Researcher: The target is the phycocyanobilin lyase alpha subunit from Chroococcales: MGDVSVVPALIEALQCPDYYVRESAAQSLEMLGDQQAIPGLISLLNGGVAAAQQVEGKPHLIQPYEAILEALGTLQAKNAISLIEPFVEHFVPKVKFAAARALYQLTNDPVYGEILVTALQETTLQVRRSALMDLGAIGYLGGVDAIGNTLAENSLKLISLKGILEHHLSQQEMPQELNDDLVHLMNVMDSLL

The starting design is a 63-residue minibinder: MSKKEFDELVKEIESELDDEERKEFEERLKVFEDYLGGRISFSGMAIVAGIIAEEVKKKRKKQ

Folding the sequences together gives this model.
Amino acid sequence: MGDVSVVPALIEALQCPDYYVRESAAQSLEMLGDQQAIPGLISLLNGGVAAAQQVEGKPHLIQPYEAILEALGTLQAKNAISLIEPFVEHFVPKVKFAAARALYQLTNDPVYGEILVTALQETTLQVRRSALMDLGAIGYLGGVDAIGNTLAENSLKLISLKGILEHHLSQQEMPQELNDDLVHLMNVMDSLL
Amino acid sequence: MSKKEFDELVKEIESELDDEERKEFEERLKVFEDYLGGRISFSGMAIVAGIIAEEVKKKRKKQ
Repeated sequence: MGDVSVVPALIEALQCPDYYVRESAAQSLEMLGDQQAIPGLISLLNGGVAAAQQVEGKPHLIQPYEAILEALGTLQAKNAISLIEPFVEHFVPKVKFAAARALYQLTNDPVYGEILVTALQETTLQVRRSALMDLGAIGYLGGVDAIGNTLAENSLKLISLKGILEHHLSQQEMPQELNDDLVHLMNVMDSLL
Repeated sequence: MSKKEFDELVKEIESELDDEERKEFEERLKVFEDYLGGRISFSGMAIVAGIIAEEVKKKRKKQ
């Protein structure tokens, strides 16, 4: 982790014919945090949401959109907002929610946080679990009640709420008074202990 | 978690911090203790203390 000297090789790997190599490259570039990766990640969105179709005979789309979208949000690729926006309408839930996650990170617009909140009501447990992790990673305070109420393990709800708290504490200089949203988060977290 | 267990946790955290880090940790934790002390469990306060400790330590990487 943290060795940016591998970034050029990972950017080249985004063009590998193997889907899973491209997916792993996008995930690694996200973890490394180097914005040099942004143009290469954007290039994989070529053709827009209309091109984002399943490959015949394979269990995946033509690109690893979930990983690409998450990386663009984490790397703060603000120039990609208009390219990402149509993906909130994509028919694969993981792609839709990855787009919403990225757009929230890029815009701070609560409309995208609220899209992730709807994922907490999905019938598939794995979707709800992923939404818990996403809400924690992006620090969306608007999701606190939905996190507490979703049908999932209390341990994952606590990880999510801890992530939101950590996100906001990491952005503050010397602490001042707690705001009502953080107090509410602490009360919900405590109720789950 | 009892108050005694919480105090022991705080002492353990502080033993891993240098003087400047300990000062920042105590100041940040005090905000939560003043606002929420007695209103949430010591287990909840322990989560806060752990987060603050990690945030204080992250500044080592920026030096």

Where do they meet?

Modeller: Every structure and binding outcome here is computed, and none is measured. The binder's second and third helices cover a hydrophobic patch including target Leu165, Leu169, Leu178 and Met186. In the loop between those helices, binder Ser41 hydrogen-bonds to target Asp190. Three-digit positions always belong to the target, and others to the binder unless I specify. Each trial modifies the template, the best design so far.

Researcher: Is p.Ile52Val predicted to hold the target more firmly than the starting design?

Modeller: No, less firmly. Ile52, in the third helix, only grazes Leu169, yet the shorter valine leaves no reliably modelled complex. That marginal contact hardly explains it; perhaps isoleucine supports the binder's own fold.

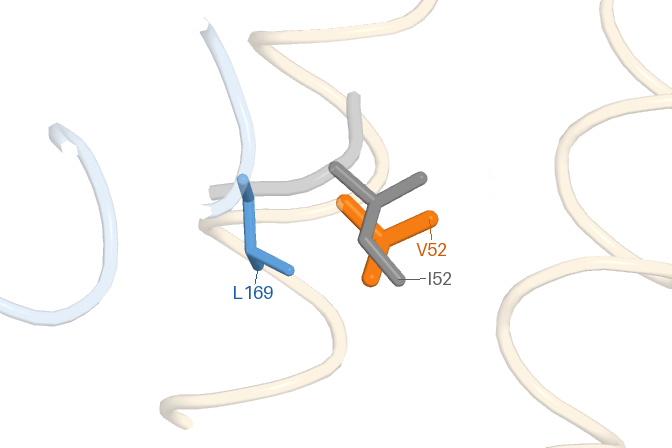
The p.Ile52Val substitution beside target Leu169, with the old side chain gray, the new one orange and target residues blue. Here and below, any dashes link polar atoms that lie close in one sampled model; the discussion ignores those that don't recur across predictions.

Researcher: With p.Lys30Gly and p.Gly44Thr, does the binder become less sticky?

Modeller: No, it is predicted to become stickier, and this becomes the template. Gly44, in the third helix, scarcely reaches the target, whereas threonine nestles against Met186 and Met189 and hydrogen-bonds to Asp190. Its methyl and hydroxyl plausibly suit this mixed surface. Position 30 makes no lasting contact either way, but neither substitution is tested alone.

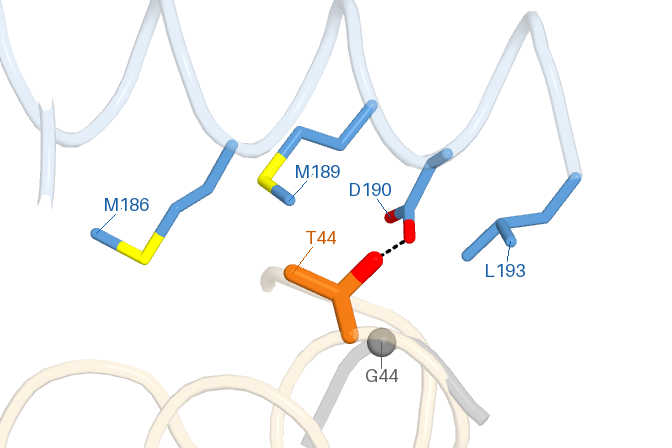
The p.Gly44Thr substitution with target Met186, Met189, Asp190 and Leu193.

Researcher: Does p.Arg28Glu with p.Glu55Gln raise, lower or preserve predicted binding?

Modeller: It roughly preserves it, so the template stays. In the second helix, Arg28's hydrogen bonds to the Leu169 and Gln172 backbone give way to a faint touch on Glu173. In the third, Gln55 keeps the Ser170 contact and adds Leu169. Loss and gain may cancel.

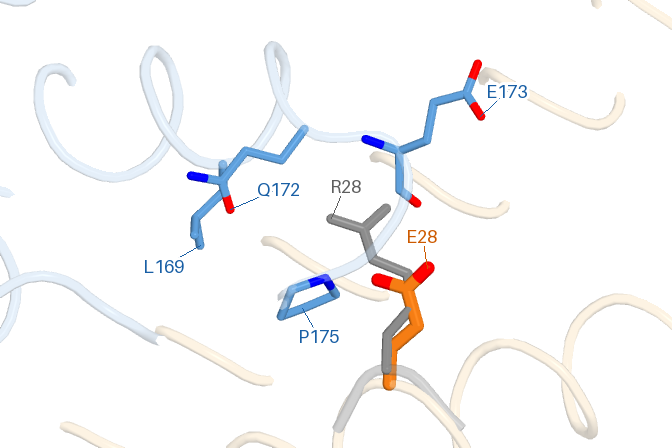
The p.Arg28Glu substitution with target Leu169, Gln172, Glu173 and Pro175.

Researcher: What affinity change is expected for p.Tyr35Phe?

Modeller: A decrease. Tyr35, in the second helix, rests on Val183, and phenylalanine touches both Val183 and Leu178. The contacts don't explain why removing the hydroxyl hurts.

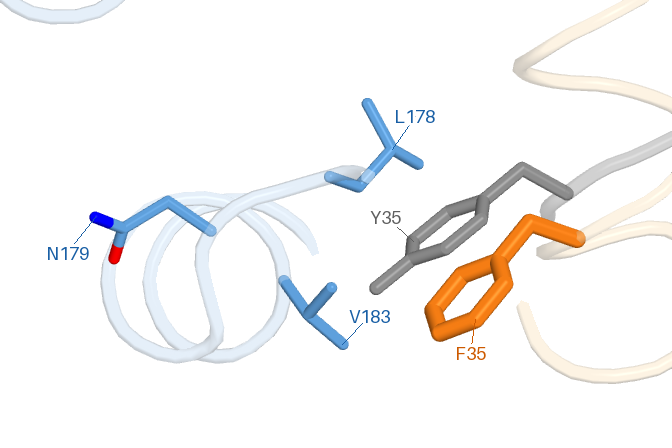
The p.Tyr35Phe substitution with target Leu178, Asn179 and Val183.

Researcher: Quick check on p.Ile47Ala with p.Ile51Asn: gain, loss or wash?

Modeller: A predicted loss. In the template's third helix, Ile47 lies against Lys162 and Met189, and Ile51 against Lys162, Leu165, Glu166 and Leu169. The variant docks differently, with Ala47 on target Met31 and Asn51 on target Gln27. Shrinking one isoleucine and making the other polar probably removes a hydrophobic anchor.

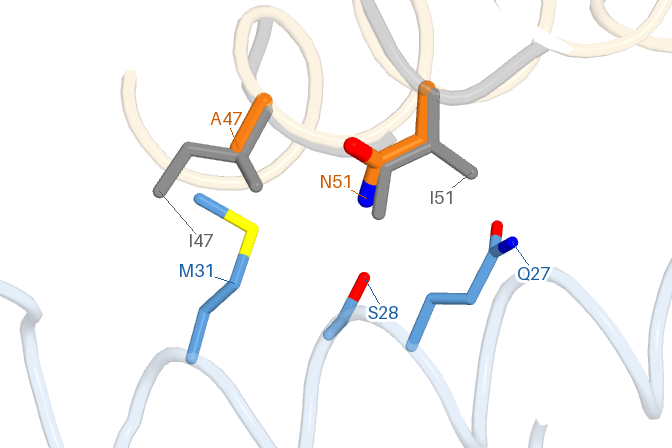
The p.Ile51Asn and p.Ile47Ala substitutions with target Gln27, Ser28 and Met31, the old binder overlaid on the new pose.

Researcher: True or false: with p.Phe32Ile, the binder no longer binds as well as the template.

Modeller: True, it is predicted to bind less well. Phe32, in the second helix, reaches Leu169, while isoleucine meets Leu178 instead. The smaller, branched side chain may fill this space less well than the ring.

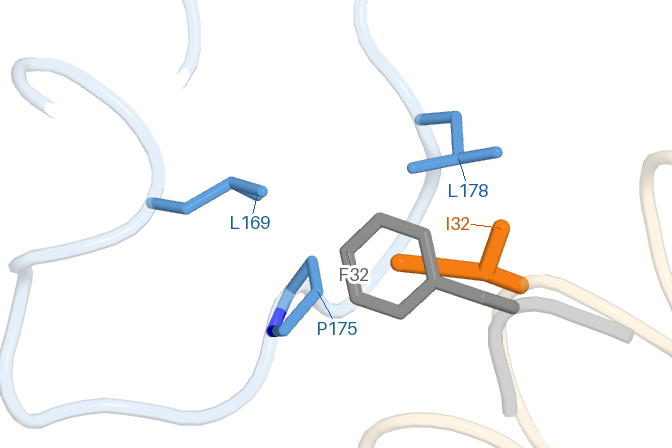
The p.Phe32Ile substitution with target Leu169, Pro175 and Leu178.

Researcher: I'm curious whether p.Arg28Ala with p.Glu55Ile leaves the target bound more firmly.

Modeller: Yes, more firmly in the prediction, and both are carried forward. Ala28 gives up arginine's backbone hydrogen bonds but touches Met174 in the target's loop. Ile55 keeps Ser170 and adds Leu169 and Met174. Since the earlier polar pair makes little difference, I infer that nonpolar surroundings suit Met174, though the credit cannot be divided.

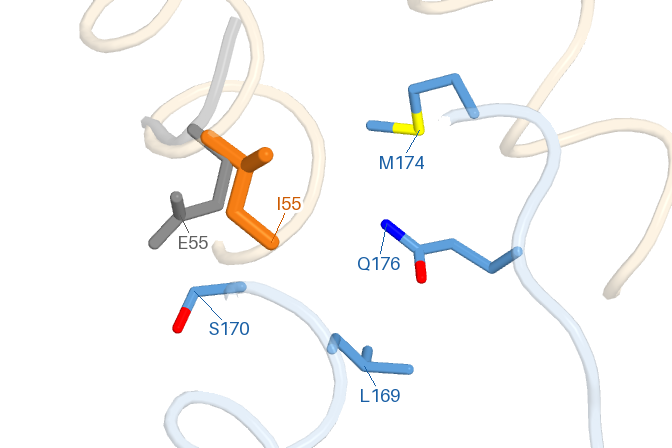
The p.Glu55Ile substitution with target Leu169, Ser170, Met174 and Gln176.

Researcher: Do p.Phe32Met and p.Ile51Val make the binder less sticky?

Modeller: No, about equally sticky as modelled, and the template stays. Phe32 now touches Leu169, Leu178 and Met186; methionine touches Met174 and Leu178. Val51 keeps Lys162 and Glu166 but drops Leu165, and Ile55 loses Met174. Both replacements remain hydrophobic, which may be why the pair is tolerated.

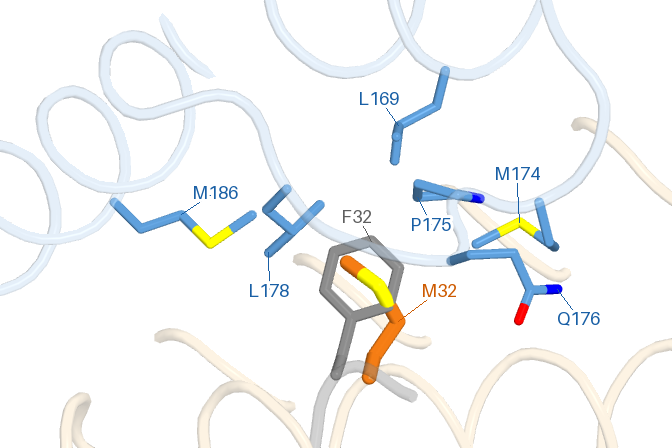
The p.Phe32Met substitution with target Leu169, Met174, Leu178 and Met186.

Researcher: Does p.Phe32Leu with p.Ile52Gln raise, lower or preserve binding?

Modeller: It lowers predicted binding. Leu32 loses Leu169 and only brushes Leu178 and Met186. Gln52 meets Met174 more closely than isoleucine does, but Ala28 and Ile55 both lose that methionine. Looser hydrophobic packing is a plausible cause, and either substitution could contribute.

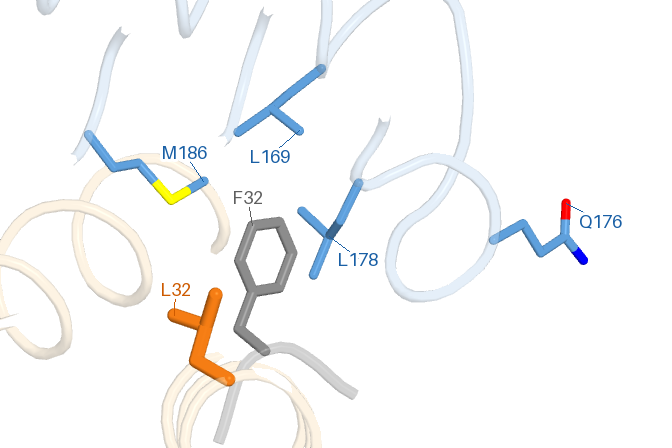
The p.Phe32Leu substitution with target Leu169, Gln176, Leu178 and Met186.

Researcher: What is the expected affinity change for p.Tyr35Gln?

Modeller: An increase, and it joins the template. Tyrosine at this stage leans on Leu178. Glutamine keeps that contact, adds Glu177 and hydrogen-bonds to the Leu178 backbone, while Phe32 trades Met186 for Met174. A flexible amide seems able to pair with the loop's exposed backbone, which phenylalanine cannot do.

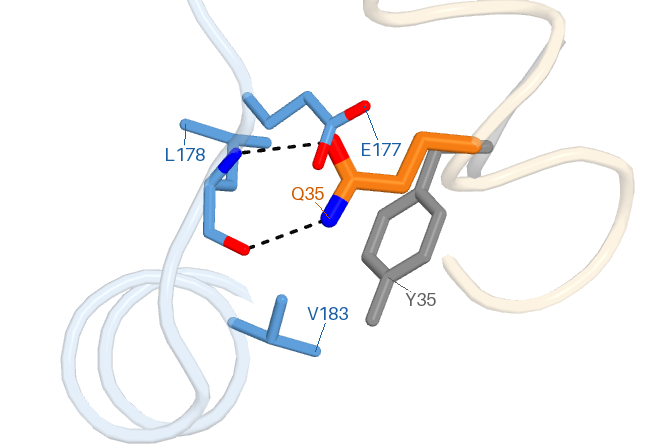
The p.Tyr35Gln substitution with target Glu177, Leu178 and Val183.

Researcher: Is p.Leu36Ser a gain, a loss or a wash?

Modeller: A computed loss. Leu36, in the second helix, sits among Leu178, Val183 and Met186. Serine makes no consistent contact, and Val48 also loses Met186. A small polar residue probably leaves this greasy patch poorly covered.

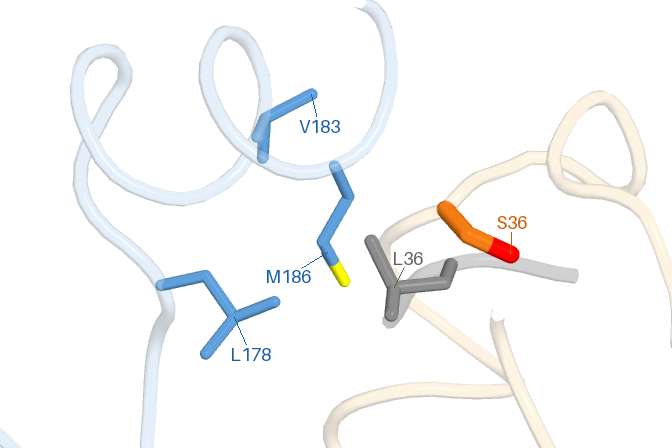
The p.Leu36Ser substitution with target Leu178, Val183 and Met186.

Researcher: True or false: p.Ser41Asp with p.Ile51Val binds less well than the template.

Modeller: True, and the predicted drop is large. Ser41 hydrogen-bonds to Asp190 through both backbone and side chain. Aspartate keeps only the backbone bond and brings like charges together. Val51 retains isoleucine's partners, Lys162, Leu165 and Glu166, and is tolerated alongside Met32 earlier. I therefore suspect Asp41, though no variant isolates it.

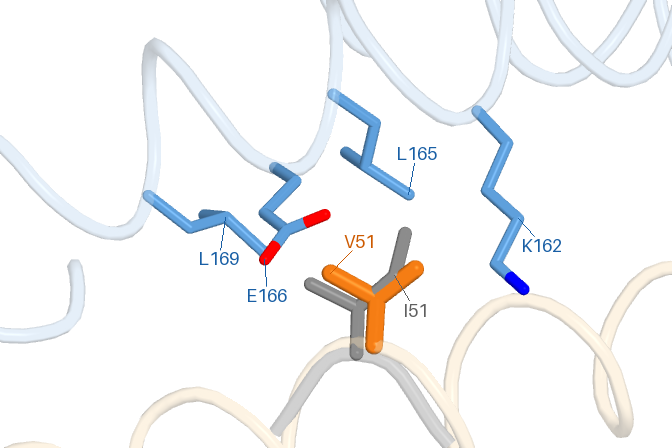
The p.Ile51Val substitution with target Lys162, Leu165, Glu166 and Leu169.

Researcher: Would p.Ala28Lys with p.Gln35Arg hold the target more firmly?

Modeller: No, less firmly, by prediction. Lys28 touches Met174 as alanine does. Arg35 keeps Leu178, reaches Val183 and forms a salt bridge with Asp180, but loses Glu177 and the backbone hydrogen bond. The bridge may not repay those losses, or lysine may carry its own cost.

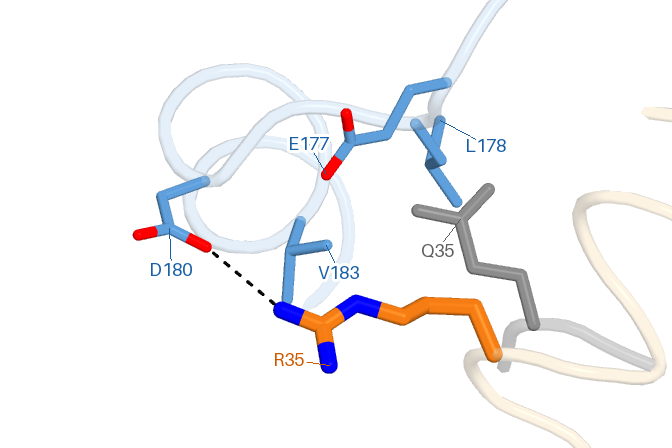
The p.Gln35Arg substitution with target Glu177, Leu178, Asp180 and Val183.

Researcher: With p.Ile40His and p.Val48Phe, is the binder less sticky?

Modeller: Yes, it is modelled as less sticky. Ile40 in the loop and Val48 in the third helix both touch Met186. Histidine adds Asp190 and a hydrogen bond to Asn187; phenylalanine adds Leu165, Leu169 and Leu178. However, Phe32 loses Leu169, so the new ring may crowd its neighbour. More contacts need not mean a better fit.

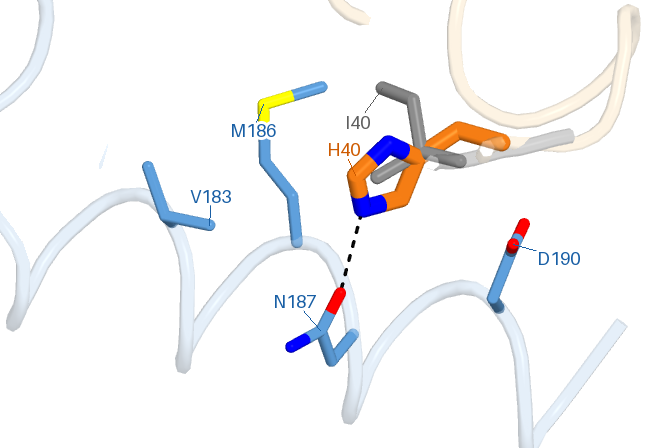
The p.Ile40His substitution with target Val183, Met186, Asn187 and Asp190.

Researcher: Is binding raised, lowered or preserved by p.Leu36Met with p.Ile52His?

Modeller: Lowered, in the prediction. Met36 keeps leucine's partners, and His52 presses on Met174, which isoleucine only skims. Phe32 gains Met186 but loses Leu169, Met174 and Gln176. That rearrangement may outweigh a new hydrogen bond from Gln35 to the Gln176 backbone.

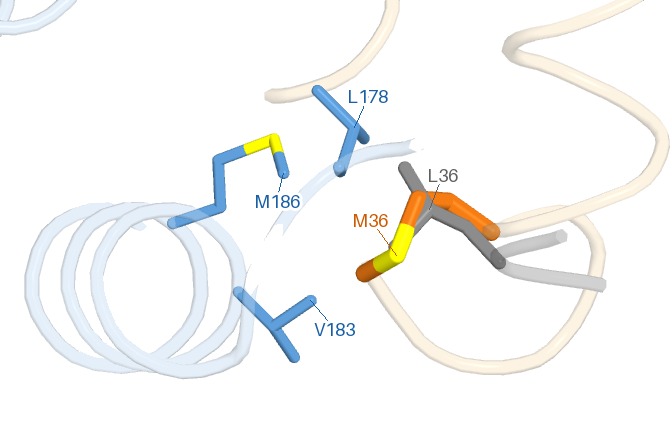
The p.Leu36Met substitution with target Leu178, Val183 and Met186.

Researcher: Which design is best overall?

Modeller: The one carrying p.Arg28Ala, p.Lys30Gly, p.Tyr35Gln, p.Gly44Thr and p.Glu55Ile. It is predicted to bind far better than the start, with a confidently modelled interface. Its sequence is: MSKKEFDELVKEIESELDDEERKEFEEALGVFEDQLGGRISFSTMAIVAGIIAEIVKKKRKKQ

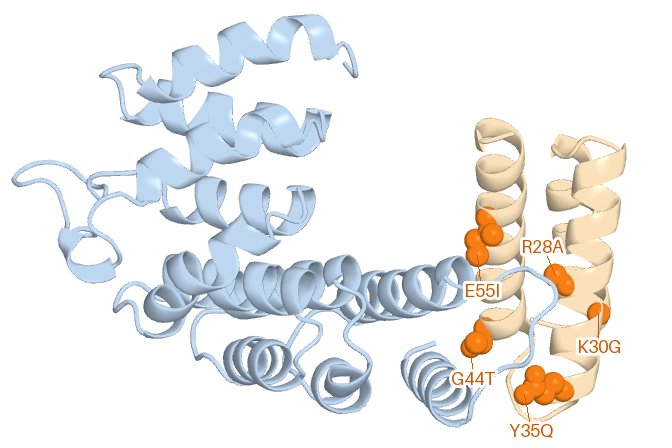
The whole final complex, target pale blue and binder pale orange, with side chains that differ from the start as orange spheres.

Researcher: What does this target want from a binder?

Modeller: The predictions favor a hydrophobic centre with well-placed hydrogen bonds around it. Phe32, Leu36, Val48, Ile47 and Ile51 cover the surface around Leu165, Leu169, Leu178, Met186 and Met189. Nonpolar Ala28 and Ile55, as a pair, suit the region of Met174 and Ser170. At the edges, neutral polar side chains are favored: Gln35 for the Leu178 backbone, and Ser41 and Thr44 for Asp190.

They disfavor isoleucine at 32, phenylalanine at 35, serine at 36 and valine at 52. Paired substitutions also suggest, less certainly, avoiding lost hydrophobic bulk at 47 and 51, a large ring at 48, positive charges at 28 and 35, and especially an acid at 41, facing Asp190.